User: The target is the regulatory protein RecX from a Clostridia bacterium.

Target sequence: MNKEALSYALAVLAGRRYTTAQLEQKLKKRHYAEDTIGKVLAYCQERRYLDDYEFARLWVEDRIRLKPMGRWRLKQELGRKGVPLNLIERVLDELLPEERELDLAKQLLEEQMIKRAKKEAVPCKVFNYLIRRGFSRQTICRGAQQLGLSICNHDQT

Starting minibinder sequence: SEFDALSPDEVEALEFRANEEVVERPGTPSPEQVEAARELFQYIIDHPERFPEQQRDFARANLAEL

Modelled complex:
């Protein structure tokens, strides 16, 4: 194994958590051979210095606590970090199943309605805010219905 | 359109970037950034054959902020 490439990778990982794809890009920028990169990545995965599942799980947990988002946006954020789709889906099914996603949408709806002193109808700005947070139209509408709120019909195609 | 040559995944990446760097960023984006983001979001809205409903809803919600 190329010891210089491994030493570089370990130094990078000591600074913060990386996905496999992120470390791979750093190694490519250093112009290591593809075979060398593959061996370094496998070594780091075997030793649990790289763990895309754990990376994704911690990311989703952080978002649920600090910046509630729907599954669609979390999938986009994790995809940009290079987490494989199958791991993204597994983490989201575990931590943010449909009913928990609905509960987050309802929580956010309530907060936004109170902030804007609204009681009966969800303003277009609140609807759009939840859309940007990654909640589907269907989830927002179900959440609003369960809260006794009507949806403003400004989102026409 | 310049976006026609891009794959759906590439357009999606640009859309997410425009959201983060133009719509959600602190401060005021430049007029050039706003115009570029508006064109991208409008393209996504106008191509239901390429982009699913939720992605087009996302584009509409972002466009409404500009």
């Amino acid at each position: 194994m190329n010891k210089e490439a491994l030493s570089y990778a370990l130094a990078v990982l000591a600074g913060r958590r990386y996905t496999t794809a992120q470390l791979e890009q750093k190694l490519k920028k250093r112009h290591y051979a593809e075979d060398t990169i593959g061996k370094v990545l496998a070594y780091c995965q075997e030793r649990r210095y790289l763990d895309d599942y754990e990376f994704a799980r911690l990311w989703v947990e952080d978002r649920i606590r600090l910046k509630p988002m729907g599954r669609w946006r979390l999938k986009q954020e994790l995809g940009r970090k290079g987490v494989p789709l199958n791991l993204i889906e597994r983490v989201l099914d575990e931590l943010l199943p449909e009913e928990r996603e609905l509960d987050l949408a309802k929580q956010l709806l309530e907060e936004q309605m109170i902030k804007r002193a609204k009681k009966e109808a969800v303003p277009c700005k609140v609807f759009n805010y939840l859309i940007r947070r990654g909640f589907s139209r269907q989830t927002i509408c179900r959440g609003a219905q369960q809260l006794g709120l009507s949806i403003c019909n400004h989102d026409q195609t | 359109s310049e976006f026609d040559a891009l794959s759906p995944d590439e357009v999606e990446a640009l859309e997410f970037r425009a959201n983060e760097e133009v719509v959600e960023r602190p401060g005021t984006p430049s007029p050039e950034q706003v115009e570029a983001a508006r064109e991208l979001f409008q393209y996504i809205i106008d191509h239901p054959e390429r982009f699913p409903e939720q992605q087009r809803d996302f584009a509409r919600a972002n466009l409404a902020e500009l």

Model: All structures and binding effects discussed here are computed predictions, with none measured experimentally.

User: The first round is Glu65Lys. In the binder's third helix, Glu65 lies against the target's Arg132 and forms a salt bridge with it. What happens to binding?

Model: It likely drops sharply, so the starting sequence remains the working design. The model cannot place this variant on the target with confidence, leaving no new contacts to read. A plausible cause is repulsion between the new lysine and the positively charged Arg132.

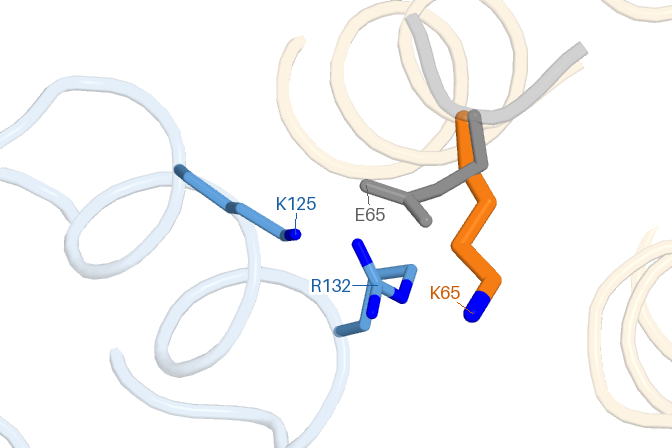
Glu65Lys near the target's Lys125 and Arg132, with the old side chain gray, the new one orange and target residues blue. The close-ups each come from a single predicted structure, whose polar contacts are dashed; some don't hold up in repeat predictions, and the text doesn't count them.

User: Next come Glu12Met and Glu24Asp together. The binder's first-helix Glu12 touches and hydrogen-bonds to the target's Gln76, while its loop residue Glu24 pairs with the target's Arg132. Should I worry about wrecking binding?

Model: No, the pair is predicted to enhance it, and this becomes the working design. Met12 gives up the hydrogen bond but rests against both Trp72 and Gln76 of the target, and Asp24 keeps the salt bridge. A flexible, nonpolar side chain may suit the tryptophan ring, though neither substitution can be credited alone.

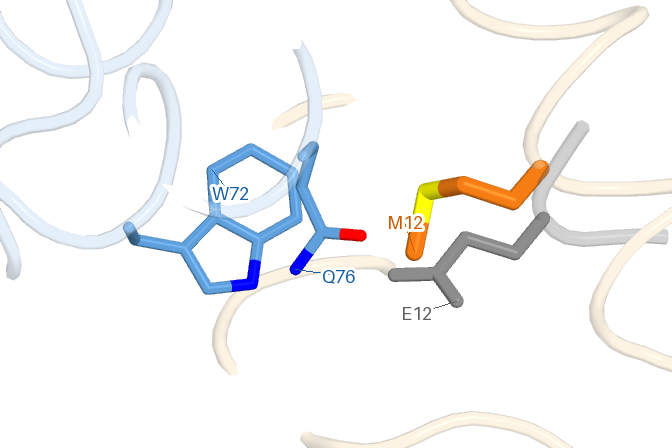
Glu12Met beside the target's Trp72 and Gln76.

User: Would you expect Phe16Ala with Phe58Leu to loosen the hold? Phe16, in the first helix, covers the target's Trp72, Arg73, Gln76 and Arg80. Phe58, in the third, meets its Trp72 and Arg132.

Model: Yes, the modelled hold loosens, and both are dropped. Ala16 reaches only Gln76 and Arg80, while Leu58 trades Trp72 for Ile131. Some contacts appear elsewhere, but the binder's Asn19 loses its hydrogen bond to the target's Arg73. Taking both rings away from Trp72 may leave it poorly covered.

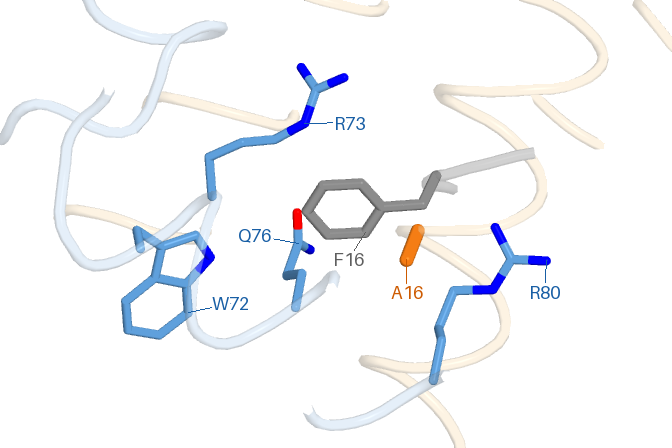
Phe16Ala with the target's Trp72, Arg73, Gln76 and Arg80.

User: Glu15 sits in the binder's first helix and has no lasting contact with the target. Tell me if Glu15Ala compromises binding.

Model: Yes, predicted binding suffers, so Glu15 stays. The alanine makes no steady contact either, but the binder's Met12 loses touch with the target's Gln76, and Phe16 with its Arg80, while Glu53 gains a hydrogen bond to its Gln138. The effect seems indirect, perhaps a shift in how the first helix sits.

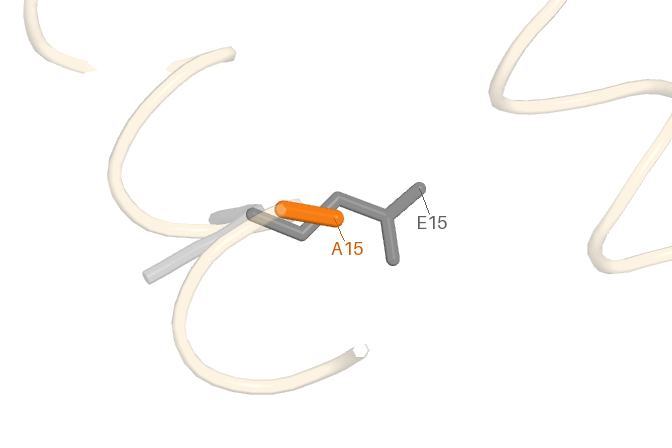
Glu15Ala, with no target residue close enough to be drawn.

User: Now Phe16His with Arg60Asn. Phe16 has the contacts just described, and the binder's third-helix Arg60 lies near a like charge, the target's Arg137. Does this variant bind less or more avidly than the working design?

Model: Less avidly, by prediction, and it is set aside. His16 touches and hydrogen-bonds to Arg80 but loses the rest of the patch, and Asn60 only grazes the target's Thr157. The lost nonpolar contact may outweigh any relief from repulsion, although the two effects cannot be separated.

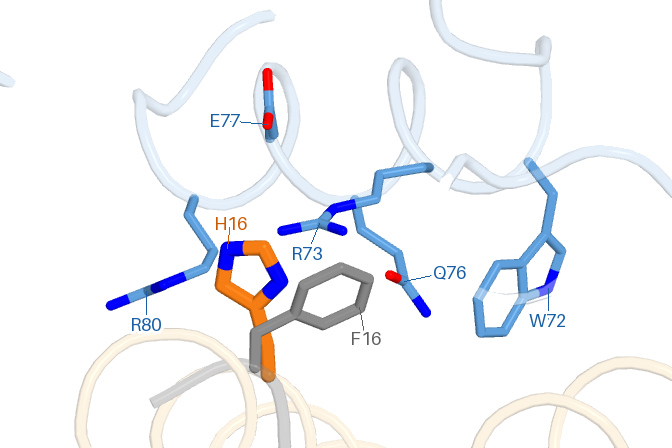
Phe16His among the target's Trp72, Arg73, Gln76, Glu77 and Arg80.

User: What happens to binding with Phe16Leu alone, again replacing the ring that spans the target's Trp72, Arg73, Gln76 and Arg80?

Model: It likely goes up, and Leu16 joins the working design. The leucine settles against the target's Gln76, Glu77 and Arg80, and the binder's Asp57 picks up contact with the target's Arg137. An aromatic ring is apparently unnecessary here. A compact hydrophobic side chain may fit better against the carbon-rich stems of these polar residues.

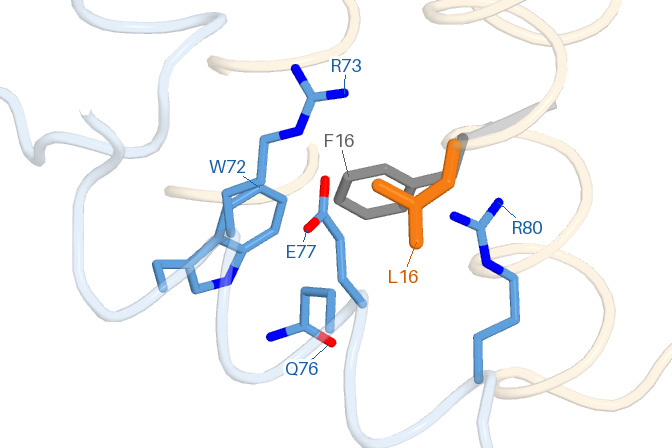
Phe16Leu alongside the target's Trp72, Arg73, Gln76, Glu77 and Arg80.

User: The following round combines Leu16Asn with Gln55Trp. Leu16 lies on the target's Gln76, Glu77 and Arg80, and the binder's third-helix Gln55 touches its Trp72. Is there reason to fear for binding?

Model: Yes, it is predicted to worsen greatly, and neither is kept. Asn16 retains only Arg80, while Trp55 still meets just Trp72 despite its bulk. The contact between Asp57 and Arg137 also disappears. A small polar residue at 16 probably covers the patch poorly, but the large ring at 55 could share the blame.

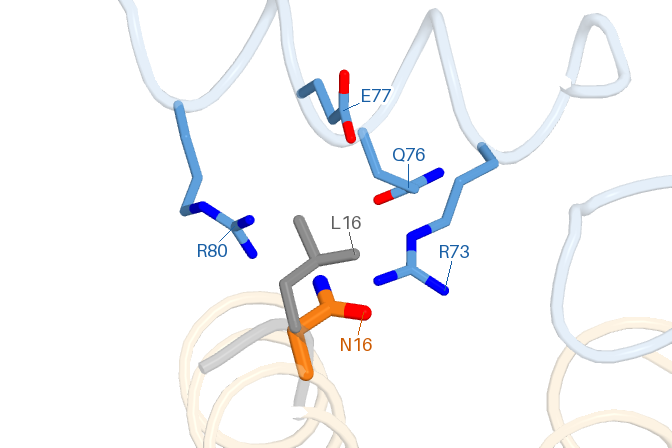
Leu16Asn facing the target's Arg73, Gln76, Glu77 and Arg80.

User: Would you expect Gln55Pro to loosen the grip, given that Gln55 rests on the target's Trp72?

Model: Yes, the computed grip weakens, so Gln55 remains. Proline still touches Trp72, and Leu16 gains the target's Arg73, but Met12 loses both Trp72 and Gln76, and Asp57 loses Arg137. Proline's rigid backbone and missing amide hydrogen may disturb the third helix enough to change how the whole binder docks.

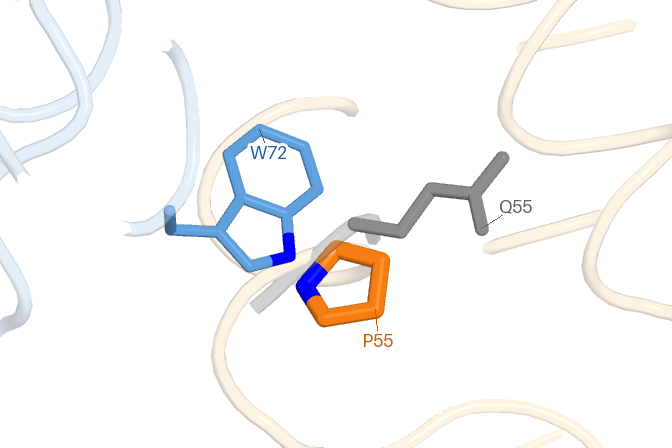
Gln55Pro next to the target's Trp72.

User: Glu39 belongs to the binder's second helix and makes no consistent target contact. Tell me whether Glu39Gln compromises binding.

Model: It doesn't; it is predicted to strengthen it, and Gln39 enters the working design. The glutamine has no steady target contact either. The substitution removes a negative charge while preserving size, but the contacts do not explain the gain.

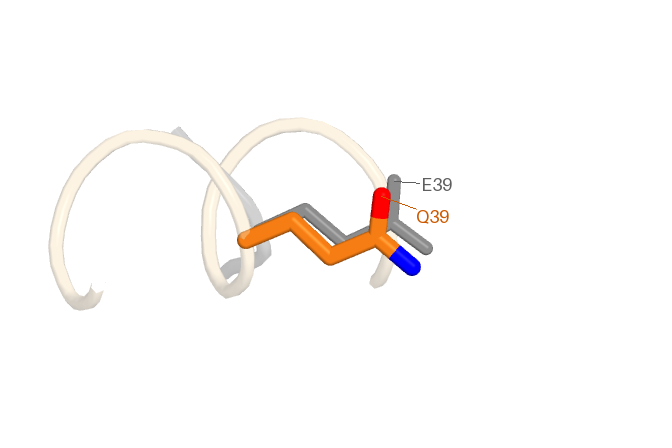
Glu39Gln, with no target residue near enough to show.

User: The binder's third-helix Asn62 sits against the target's Arg132. Does Asn62Gln bind less or more avidly than the working design?

Model: Far less avidly in the model, so Asn62 is retained. Gln62 touches the same arginine and offers the same amide group, so the contacts give no clear explanation. Its one extra methylene may be too much for a closely fitted spot.

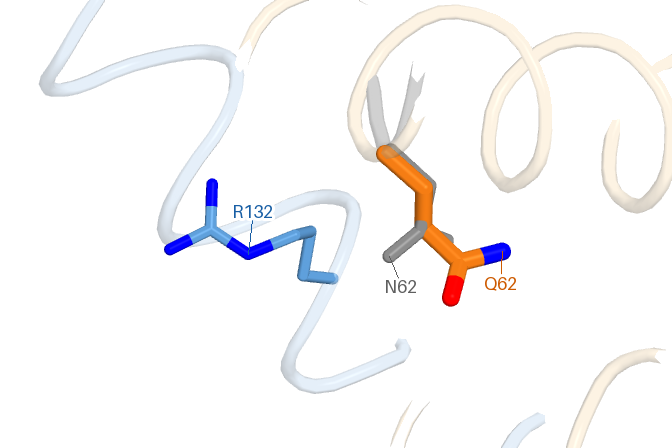
Asn62Gln beside the target's Arg132.

User: What does Arg17Lys do to binding? Arg17, in the binder's first helix, only brushes the target's Arg80.

Model: Binding likely stays put, and the working design keeps Arg17. Lysine carries the same charge and makes the same glancing contact, which suggests that this position contributes little.

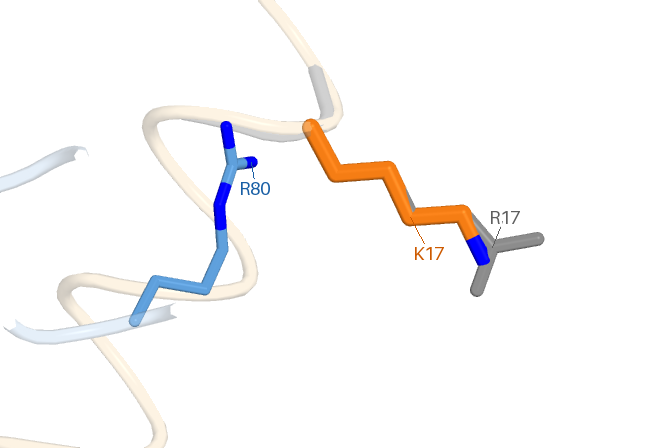
Arg17Lys near the target's Arg80.

User: The binder's Met12 rests against the target's Trp72 and Gln76. Should I be concerned about Met12His?

Model: Yes, binding is predicted to fall steeply, and Met12 stays. His12 touches both residues and even adds a hydrogen bond to Gln76. The original glutamate made such a bond too, so that bond seems to count for less than a pliable, hydrophobic side chain beside Trp72.

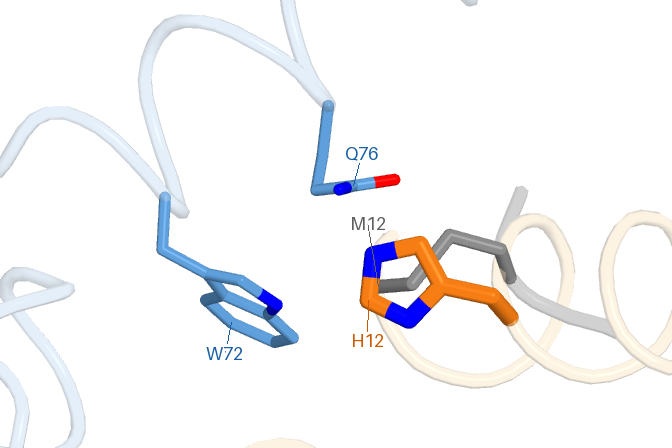
Met12His with the target's Trp72 and Gln76.

User: Back to the binder's Asn62, which lies against the target's Arg132. Would you expect Asn62Glu to loosen the hold?

Model: Yes, the predicted hold is much looser, and the substitution is discarded. Despite its opposite charge, Glu62 forms no salt bridge and hardly reaches Arg132. Glutamate and glutamine are both one carbon longer than asparagine and both fare badly, so length probably matters more than charge here.

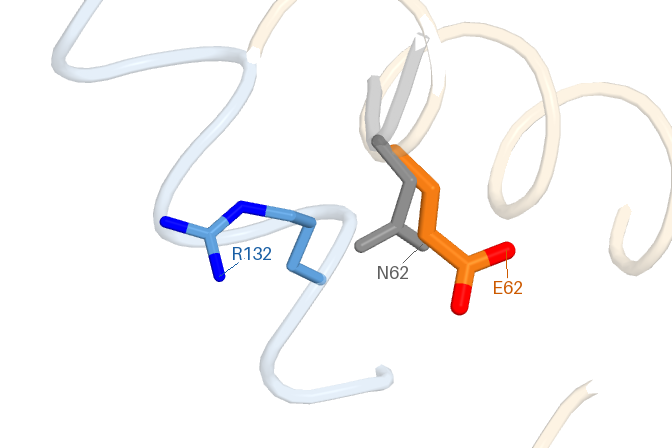
Asn62Glu next to the target's Arg132.

User: In the binder's first helix, Asn19 hydrogen-bonds to the target's Arg73. Tell me if Asn19Ser compromises binding.

Model: Yes, modelled binding is compromised, so Asn19 stays. Ser19 bonds to the target's Arg132 instead, as does the binder's Asn62, while Glu65 loses its contact and salt bridge with that arginine. The binder's Glu20 gains a salt bridge to Arg73. The shorter side chain seems to reshuffle the polar network into a less favorable arrangement.

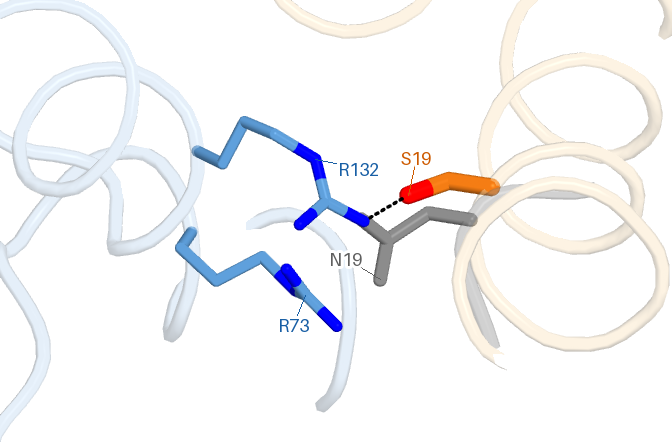
Asn19Ser with the target's Arg73 and Arg132.

User: Now Asp24Glu with Phe58His. The binder's Asp24 forms a salt bridge to the target's Arg132, and Phe58 lies against its Trp72 and Arg132. Is binding less or more avid than in the working design?

Model: It is expected to be far less avid, and both are left behind. Glu24 preserves the salt bridge, while His58 keeps both neighbors and adds a hydrogen bond to the Arg132 backbone. Burying a polar ring where phenylalanine sat may be costly, but this round also undoes Glu24Asp, so either could be responsible.

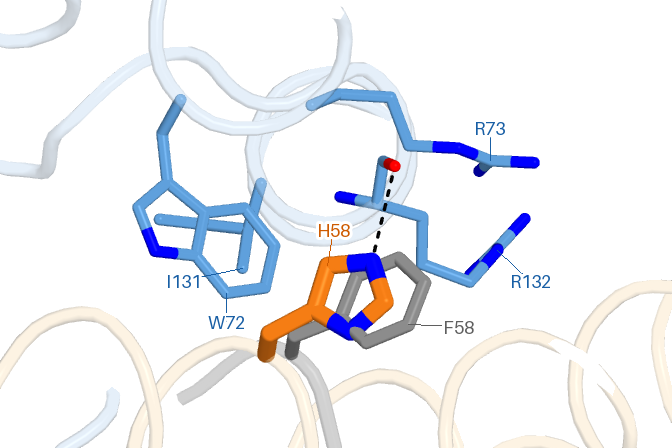
Phe58His among the target's Trp72, Arg73, Ile131 and Arg132.

User: What happens with Gln54Leu and Ala61Gln, both in the binder's third helix? Gln54 touches the target's Trp72 and Ser136 and hydrogen-bonds to its Gly134 backbone. Ala61 nestles against its Asn128 and Ile131.

Model: Binding likely plummets, and the working design is unchanged. No reliable bound arrangement emerges, so any reason is tentative. Leucine's side chain cannot make the hydrogen bond, and glutamine may crowd a space sized for alanine.

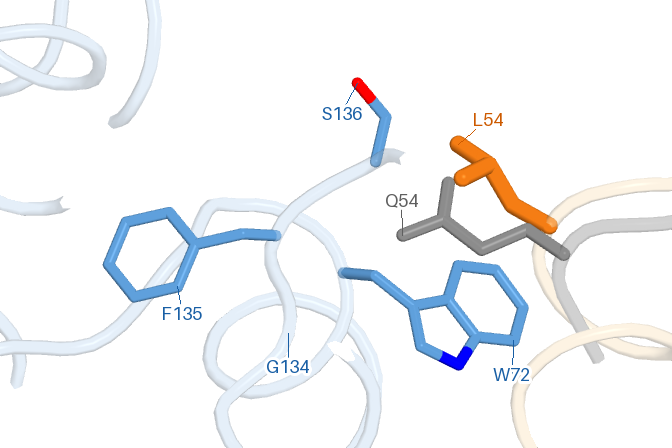
Gln54Leu near the target's Trp72, Gly134, Phe135 and Ser136.

User: Might Arg17Tyr wreck binding? The binder's Arg17 has only that faint contact with the target's Arg80.

Model: No, the prediction leaves binding about where it was, and Arg17 stays. Tyrosine also just skims Arg80. With both a charged and an aromatic replacement tolerated, position 17 appears to lie at the fringe of the interface.

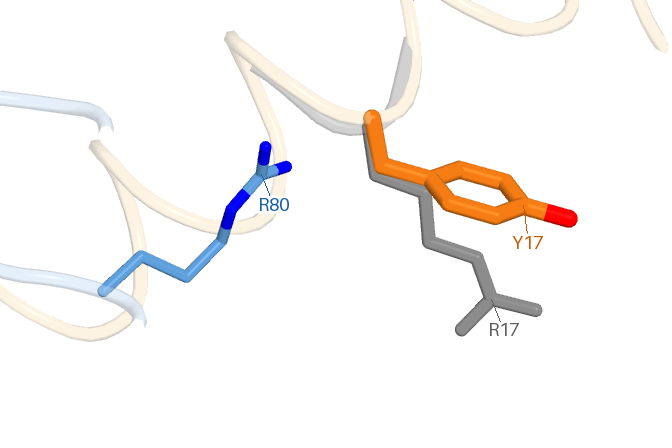
Arg17Tyr beside the target's Arg80.

User: Would you expect Asp57Glu with Phe58Ala to loosen the hold? The binder's Asp57 touches the target's Ile131, and Phe58 its Trp72 and Arg132.

Model: Yes, the computed hold loosens greatly, and neither is adopted. Glu57 keeps Ile131 and gains a salt bridge to the target's Arg137, but Ala58 loses both of the ring's partners and only grazes Ile131. The gap left by the ring probably costs more than the salt bridge returns, though the substitutions are not isolated.

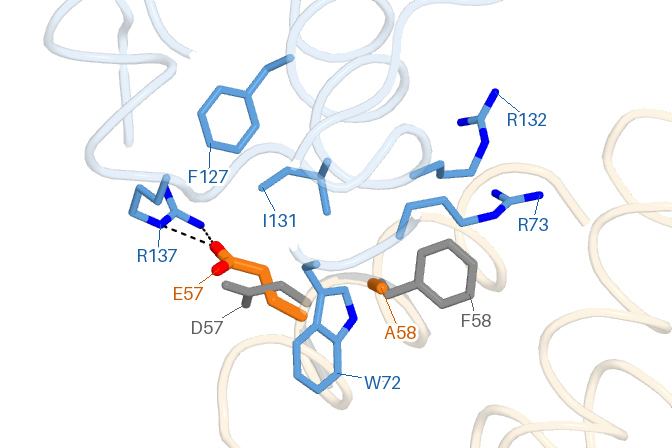
Asp57Glu and Phe58Ala with the target's Trp72, Ile131, Arg132 and Arg137.

User: The binder's Glu65 both lies against the target's Arg132 and pairs with its charge. Tell me if Glu65Gln compromises binding.

Model: No, predicted binding is essentially intact, and the working design keeps Glu65. Gln65 holds the contact without the salt bridge. That suggests lysine's poor showing here comes from adding a positive charge more than from removing a negative one.

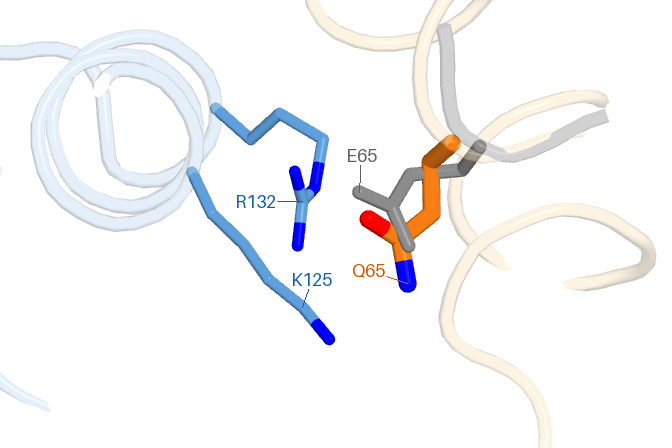
Glu65Gln near the target's Lys125 and Arg132.

User: Which design comes out best overall?

Model: The one carrying Glu12Met, Phe16Leu, Glu24Asp and Glu39Gln. It is predicted to bind far better than the start, with a confidently modelled interface.

Final sequence: SEFDALSPDEVMALELRANEEVVDRPGTPSPEQVEAARQLFQYIIDHPERFPEQQRDFARANLAEL

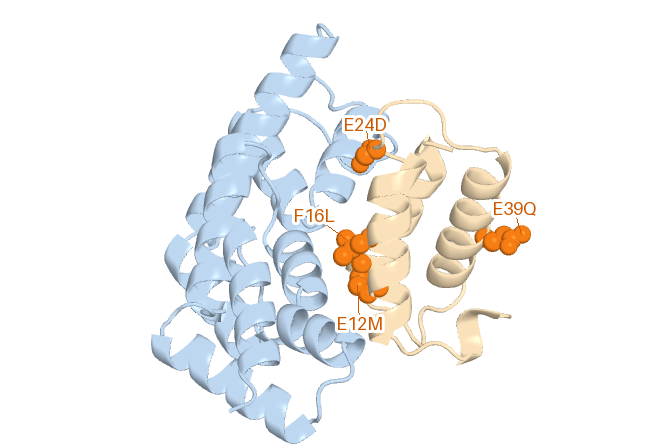
The whole final complex, with the target pale blue, the binder pale orange and side chains that differ from the start as orange spheres.

User: So what does this target want from a binder?

Model: The predictions favor nonpolar coverage around the target's Trp72 and Gln76, bordered by polar partners for its arginines. On the binder's first helix, that means flexible Met12 against Trp72 and Gln76, and compact, hydrophobic Leu16 against Gln76 and Arg80. Asn19 hydrogen-bonds to Arg73, while acidic Glu20 and the loop's Asp24 pair with Arg80 and Arg132.

On the binder's third helix, they favor Phe58 against the target's Trp72 and Arg132, short Asn62 beside Arg132, and an acidic or neutral polar residue at 65. Gln54 bonds to the Gly134 backbone, Gln55 flanks Trp72, and Asp57 and small Ala61 meet Ile131. The evidence for 54, 57, 58 and 61 is less direct, since they change only in paired substitutions. Position 17 is tolerant, while Glu15 and Gln39 are preferred despite lacking steady contacts.

The predictions argue against lysine at 65, longer side chains at 62, proline at 55, serine at 19, histidine at 12, and probably small or polar residues at 16 and 58. An added hydrogen bond or salt bridge does not appear to make up for a poorer nonpolar fit.